Designing a helical minibinder against an HxlR-type helix-turn-helix protein

This site asks a small helical binder to cover greasy and charged surface at once. The target, a bacterial HTH hxlR-type domain-containing protein, presents aromatic and aliphatic side chains interspersed with arginines and a glutamate, spread over helices, strands and loops. A binder has to shield the nonpolar parts from water without burying a charge that has no partner.

Target sequence: MQQVPYVCGLAPAIDVISGKWKALLLWAIAEKPCRFGELKRAVPGITEKMLIQHLRELEADGIVHREVFHEIPPKVVYSATELGASLNKALEPLGAWGDAHITEISARRQRKASAISHGSESM

The starting binder, 66 residues long: HHESEEERQKRKDQIIVLRYYMQLLKEDIEALKGSKLSPKTRRKKEEKYKAMLANAERMIRRLEAQ

In silico complex, binder last:
């Protein structure tokens, strides 16, 4: 059997939450169990299709648990698993880093976008 | 009756959740085919899920007719 080269655990961990939406979804779900509709509102701009796909991927990776309540009207609720809670805890320092630096990062992106736009119009 | 934009969005959201719920029920029915349940238990669960599907579909039709 061919040995897989050792890779840093960072890359596979990032892959689990790949894309902007999965990390945000996990953050919301890890705080408290969430209904499907609540998650859609918690992540503005996400489509229903993308929400369903991401939740299925997180469930398949064992990060979230789905519970279906067959009441009237029915509800679908997501909660973090033990593994998902541990991943969310591991992400806390990264979130803190983002909170500390997002203003500067956003400002740099704003300056770059403005420079491209005005540069093409000889400003 | 003139539906407000807020009421229209709530109705659309209800339909989306019901459609997702129906999708999940259909998957549960399909999973019964590979289960280790007895044929009698499998048919009983299938009948229950199909009744839930029919109810969800009726709810969607009512919401779409508004």
């Amino acid at each position: 059997m061919q040995q897989v080269p050792y890779v840093c655990g960072l890359a596979p961990a990032i892959d689990v939450i790949s894309g902007k939406w999965k990390a945000l979804l996990l953050w919301a779900i890890a705080e408290k169990p969430c209904r499907f509709g609540e998650l859609k509102r918690a992540v503005p701009g996400i489509t229903e299709k993308m929400l369903i796909q991401h939740l299925r991927e997180l469930e398949a990776d064992g990060i979230v648990h789905r519970e279906v309540f067959h009441e009237i009207p029915p509800k679908v609720v997501y909660s973090a698993t033990e593994l998902g809670a541990s991943l969310n805890k591991a992400l806390e320092p990264l979130g803190a880093w983002g909170d500390a630096h997002i203003t500067e990062i956003s400002a740099r992106r704003q300056r770059k976008a403005s420079a491209i736009s005005h540069g093409s119009e000889s400003m | 009756h003139h539906e407000s934009e807020e009421e229209r969005q709530k109705r659309k959201d209800q339909i989306i959740v019901l459609r997702y719920y129906m999708q999940l029920l259909k998957e549960d029915i399909e999973a019964l085919k590979g289960s280790k349940l007895s044929p009698k238990t499998r048919r009983k669960k299938e009948e229950k899920y199909k009744a839930m599907l029919a109810n969800a579909e009726r709810m969607i039709r009512r919401l779409e007719a508004q």

All structures and effects described here are predictions from models, and none has been checked by experiment. The binder begins with its first helix across the site and its second touching the target loop around His70 and Pro73. Each trial is built on the running best and compared with it.

Trial 1 changes binder tyrosine 20 to asparagine. The tyrosine, in the first helix, rests against target Phe36, Ile52, Val76 and Tyr78 and hydrogen bonds to Tyr78. The change is expected to hurt badly and is dropped. No reliable binding position emerges, probably because a small amide cannot replace the ring's nonpolar surface in this design.

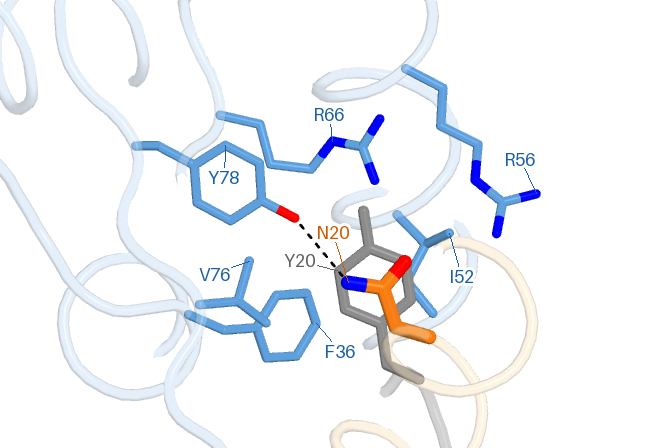
Binder tyrosine 20 to asparagine near target Phe36, Ile52 and Tyr78, with the old side chain gray, the new one orange and target residues blue. Throughout, dashed lines are the polar contacts of just the one model drawn; the text counts only contacts that most of the models share.

Trial 2 changes binder valine 17 to alanine, leucine 24 to tryptophan and leucine 25 to phenylalanine. Val17 grazes target Phe36 and Pro74, Leu24 lies against target Arg66 and Val76, and Leu25 brushes target His70. In silico the variant underperforms by a wide margin and is discarded. It cannot be placed with confidence; the larger rings may crowd the target's strands, though no single change can be blamed.

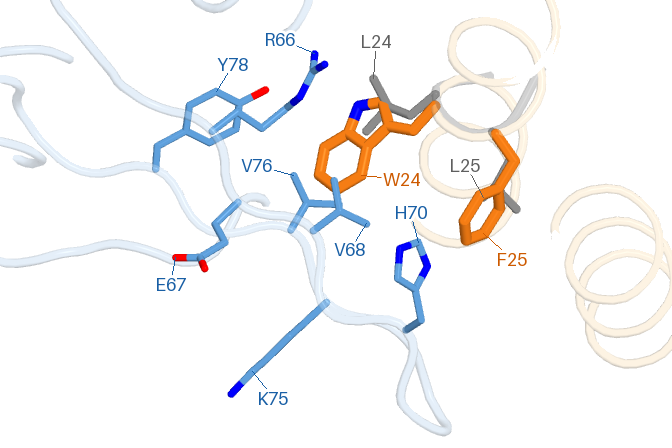
Binder leucine 24 to tryptophan and leucine 25 to phenylalanine, overlaid on the earlier pose near target Arg66, His70 and Val76.

Trial 3 changes only binder leucine 24 to isoleucine, at the spot facing target Arg66 and Val76. This is expected to help, and the variant becomes the running best. Ile24 keeps both neighbors and also reaches target Val68. The two side chains are isomers, so the gain likely comes from shape, with branching nearer the backbone fitting the strands better.

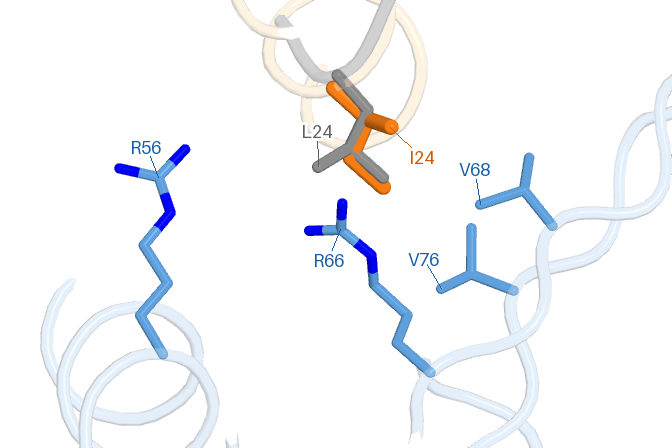
Binder leucine 24 to isoleucine beside target Arg66, Val68 and Val76.

Trial 4 changes binder tyrosine 20 to methionine, replacing the ring that sits among target Phe36, Ile52, Val76 and Tyr78. The variant underperforms severely in silico and is set aside. Its placement is uncertain, which suggests that greasiness alone is insufficient: methionine lacks both the flat ring and the hydroxyl that bonds to Tyr78.

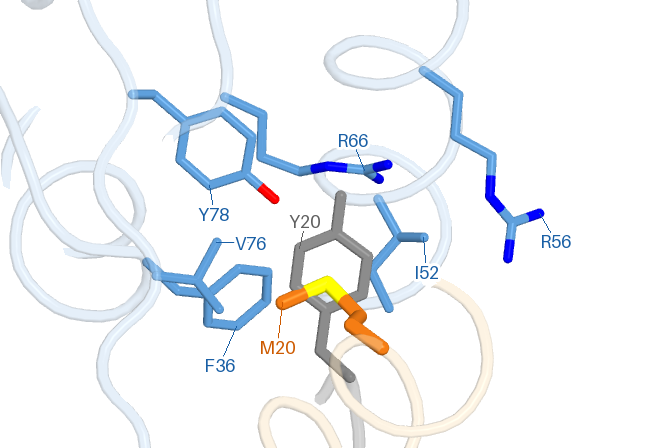
Binder tyrosine 20 to methionine among target Phe36, Ile52, Val76 and Tyr78.

Trial 5 changes binder glutamine 14 to glutamate, isoleucine 16 to alanine and aspartate 28 to tyrosine. Of these first-helix residues, only Ile16 has lasting contacts, with target Phe36 and Glu48. The combination outperforms the running best in silico and is carried forward. Ala16 now meets target Lys40, Tyr28 leans on target His70, and Glu14 stays clear. Less bulk at 16 or the new ring contact could explain the gain, but the effects are not separated.

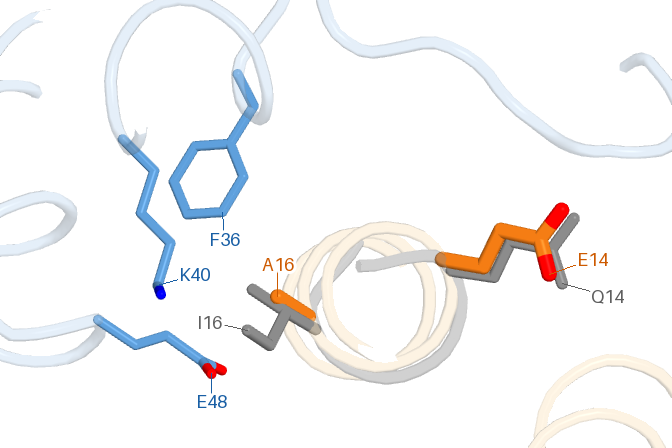
Binder isoleucine 16 to alanine and glutamine 14 to glutamate, with target Phe36, Lys40 and Glu48.

Trial 6 changes binder tyrosine 20 to arginine, tyrosine 21 to arginine and glutamate 27 to glutamine. Tyr20 holds its nonpolar patch and hydrogen bonds to target Arg66 and Tyr78. Tyr21 lies against target Val68, His70 and Pro74, hydrogen bonding to His70, while Glu27 forms a salt bridge with target Arg56. These changes are expected to hurt greatly and are not kept. The model finds no convincing complex, plausibly because they remove aromatic surface and add positive charge opposite an arginine-rich site.

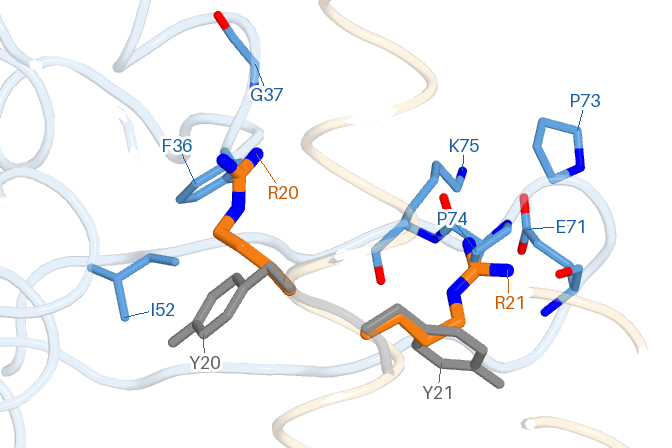
Binder tyrosines 20 and 21 to arginine, overlaid on the earlier pose near target Phe36, Ile52 and Pro74.

Trial 7 changes binder valine 17 to isoleucine, arginine 19 to methionine and glutamate 27 to glycine. Val17 skims target Phe36, Gly37 and Pro74, while Arg19 and Glu27 make salt bridges with target Glu48 and Arg56, respectively. The running best far outperforms this variant in silico and stays. Ile17 only grazes Pro74, and Met19 and Gly27 have no stable partners. The lost ion pairs are a likely cause, and glycine may also loosen the helix.

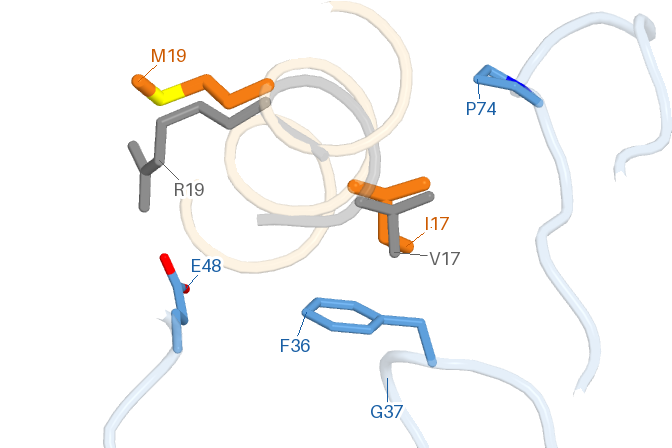
Binder valine 17 to isoleucine and arginine 19 to methionine, with target Phe36, Glu48 and Pro74.

Trial 8 changes binder valine 17 to aspartate and tyrosine 20 to asparagine. Val17 has only its glancing contacts, whereas Tyr20 covers the patch around target Phe36 and bonds to target Arg66 and Tyr78. Together the changes are expected to help, and both enter the running best. Asp17 forms a salt bridge with target Arg35 and hydrogen bonds to the backbone of target Phe36 and Gly37, where a helix begins and exposed NH groups suit a carboxylate. Asn20 retains the Phe36 contact and the Tyr78 bond. Binder Gln9, Asp13 and Ala16 gain contacts with target Arg41, Gly37 and Phe36, respectively, while binder Gln23 loses a hydrogen bond to target Arg56.

The same asparagine fares very poorly in trial 1. Asp17 may supply an anchor that makes the large ring dispensable, but it is never tried alone, and the changes kept since then may also contribute.

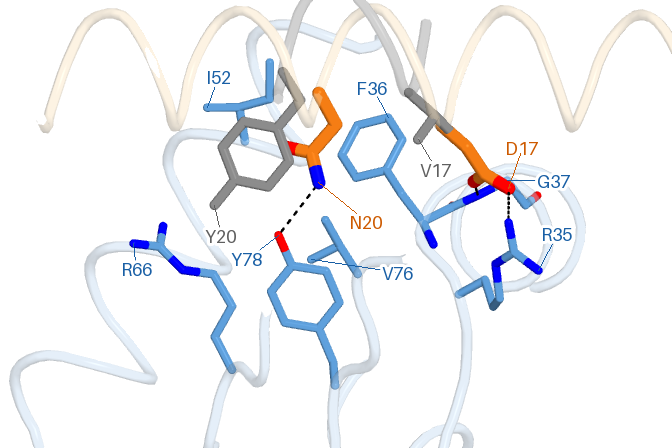
Binder tyrosine 20 to asparagine and valine 17 to aspartate, with target Arg35, Phe36, Gly37 and Tyr78.

Trial 9 changes binder isoleucine 24 to alanine, shortening the side chain that covers target Arg66, Val68 and Val76. The variant underperforms in silico, so isoleucine stays. Ala24 loses Val76 and only just reaches the other two; a methyl group seems too small to fill this space.

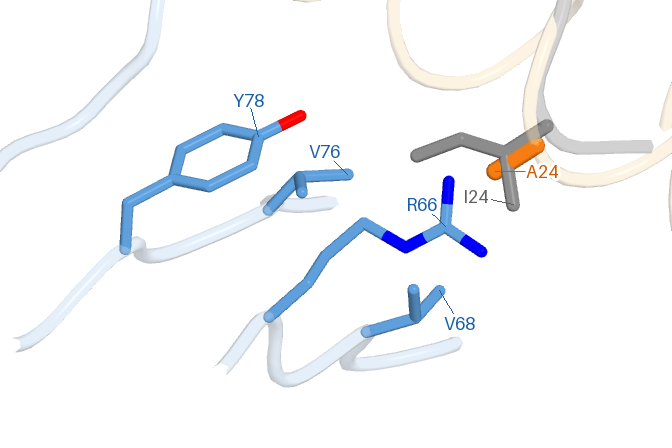
Binder isoleucine 24 to alanine opposite target Arg66, Val68 and Val76.

Trial 10 changes binder alanine 16 to glutamate and asparagine 20 to lysine. Both old residues touch target Phe36, and Asn20 also bonds to target Tyr78. The pair is expected to hurt a great deal and is rejected. No dependable pose results, perhaps because long, charged side chains are hard to accommodate against Phe36.

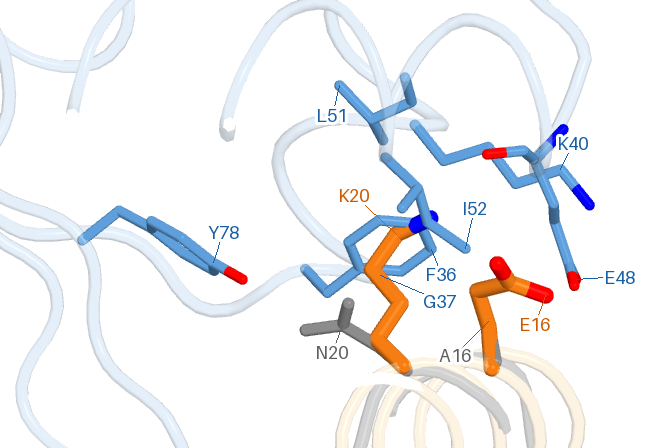
Binder asparagine 20 to lysine and alanine 16 to glutamate, overlaid on the earlier pose near target Phe36, Glu48 and Tyr78.

Trial 11 changes binder glutamine 23 to glutamate and methionine 52 to arginine. Gln23 touches target Ile52, and Met52, in the binder's second helix, touches target His70. Little difference is expected, and the running best stands. Both contacts survive, and Arg52 adds a hydrogen bond to His70, which may bring little net gain if it merely replaces a bond to water.

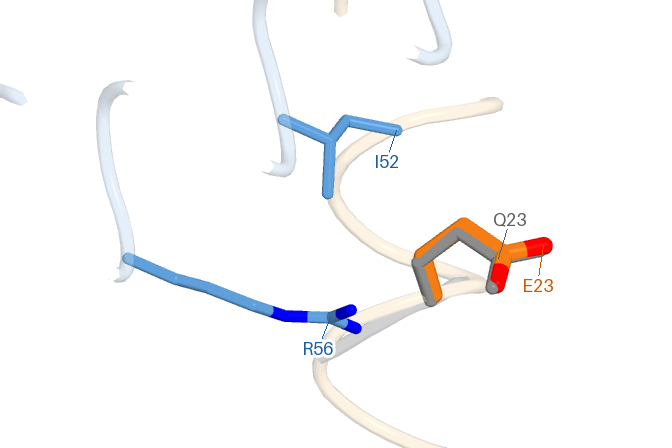
Binder glutamine 23 to glutamate beside target Ile52 and Arg56.

Trial 12 changes binder lysine 10 to alanine, again with glutamine 23 to glutamate and methionine 52 to arginine. Lys10 has no regular target partner; the others meet target Ile52 and His70. The variant performs about equally in silico and is not adopted. Glu23 and Arg52 behave as before and Ala10 stays off the target, so position 10 appears to matter little.

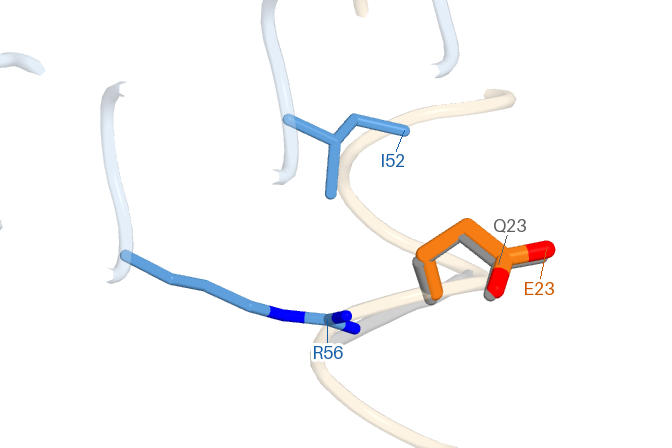
Binder glutamine 23 to glutamate, with target Ile52 and Arg56.

Trial 13 changes binder glutamine 23 to glutamate and glutamate 27 to aspartate. Gln23 adjoins target Ile52, and Glu27 now lies along target Arg56 and pairs with both it and target Arg66. The result is expected to be essentially neutral, so neither change is kept. Glu23 still meets Ile52, and the shorter Asp27 pairs only with Arg56, which may be enough here.

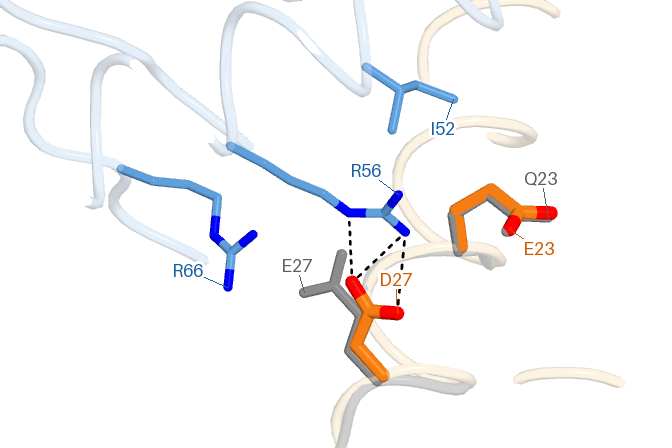
Binder glutamate 27 to aspartate and glutamine 23 to glutamate, with target Ile52, Arg56 and Arg66.

Trial 14 changes binder leucine 18 to alanine, glutamine 23 to lysine and methionine 52 to valine. The old residues touch target Pro74, Ile52 and His70, respectively. In silico this variant underperforms heavily and is abandoned. Lys23 keeps its contact, but Ala18 and Val52 no longer reach the target. Binder Tyr28 regains His70, yet binder Asp13, Glu27 and Met59 lose contacts with target Arg41, Arg66 and Pro74. A weaker hold on the loop and a positive charge near target Arg56 are both plausible causes.

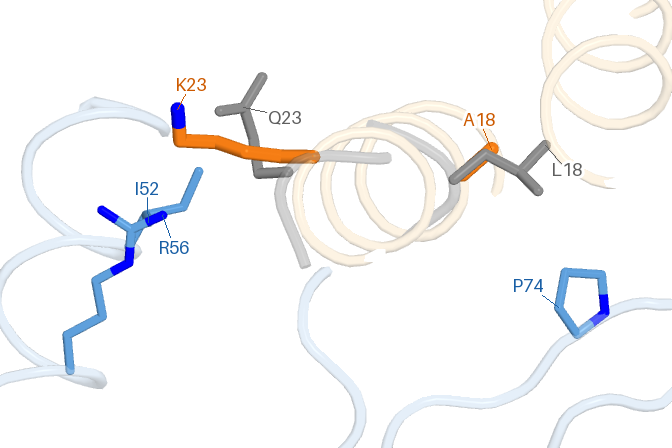
Binder glutamine 23 to lysine and leucine 18 to alanine, with target Ile52, Arg56 and Pro74.

Trial 15 changes binder glutamate 5 to arginine, leucine 37 to glutamate and methionine 52 to arginine. Glu5, in the first helix, and Leu37, in the connecting loop, are off the interface, while Met52 meets target His70. The changes are expected to neither help nor hurt, leaving the running best in place. Arg52 again bonds to His70, and binder Asp17 nestles against target Arg35. Arg5 and Glu37 remain away from the target, which probably explains why they are tolerated.

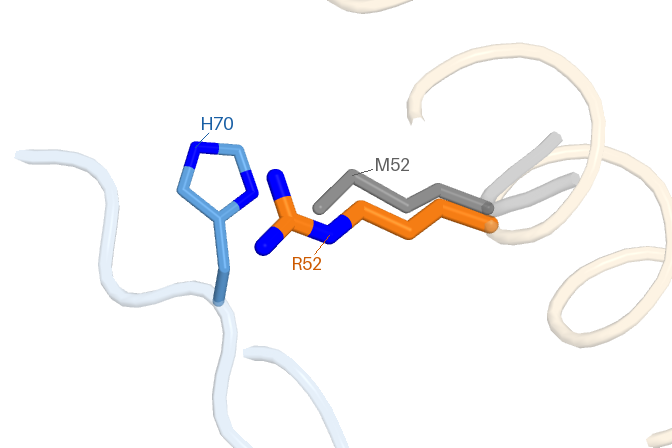
Binder methionine 52 to arginine beside target His70.

Trial 16 changes binder glutamine 23 to glutamate, glutamate 27 to aspartate and proline 39 to glycine. Gln23 meets target Ile52, Glu27 pairs with target Arg56 and Arg66, and Pro39, in the second helix, has no target partner. The variant is on a par with the running best in silico and is not taken up. Contacts match trial 13, and Gly39 stays off the interface, apparently adding nothing.

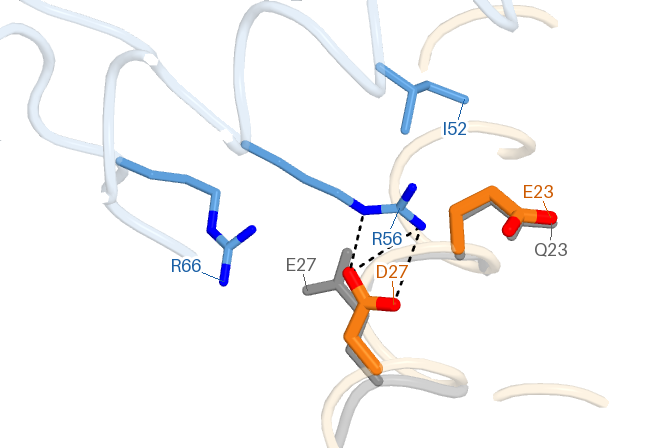
Binder glutamate 27 to aspartate and glutamine 23 to glutamate near target Ile52, Arg56 and Arg66.

The best design overall comes from trial 8 and carries Glu14, Ala16, Asp17, Asn20, Ile24 and Tyr28. It far outperforms the starting binder in silico, and its interface is predicted with confidence.

Final sequence: HHESEEERQKRKDEIADLRNYMQILKEYIEALKGSKLSPKTRRKKEEKYKAMLANAERMIRRLEAQ

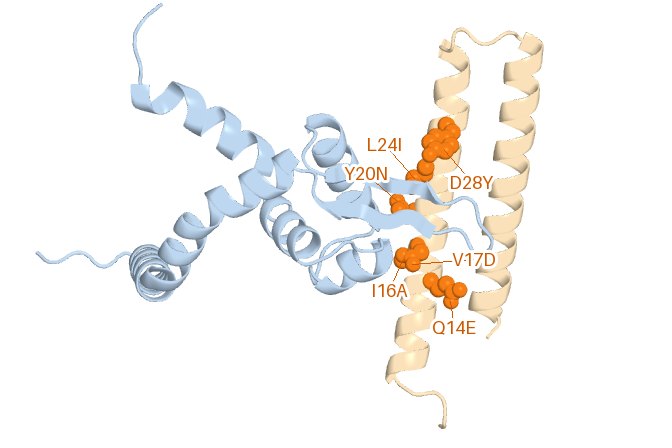
The final complex, with the target pale blue, the binder pale orange and side chains that differ from the start as orange spheres.

The predictions favor a first helix that answers the target's charges: binder Asp13 at target Arg41, Asp17 at Arg35 and the adjacent backbone, Arg19 at Glu48, and either acid at 27 facing Arg56. Between these, they favor a small Ala16 against target Phe36 and isoleucine at 24, ahead of leucine or alanine, on the target's strands. Binder position 20 does well with a side chain that hydrogen bonds to target Tyr78, either tyrosine or, in the design with Asp17, asparagine. Binder Leu18, Tyr21 and Met59 cover the target's His70 to Pro74 loop, along with a long methionine or arginine at 52.

The predictions disfavor methionine at binder position 20 and alanine at 24. On the weaker evidence of combined changes, they also argue against positive charge at 20, 21 or 23, glutamate at 16, large rings at 24 and 25, removal of the charges at 19 and 27, and short side chains at 18 and 52.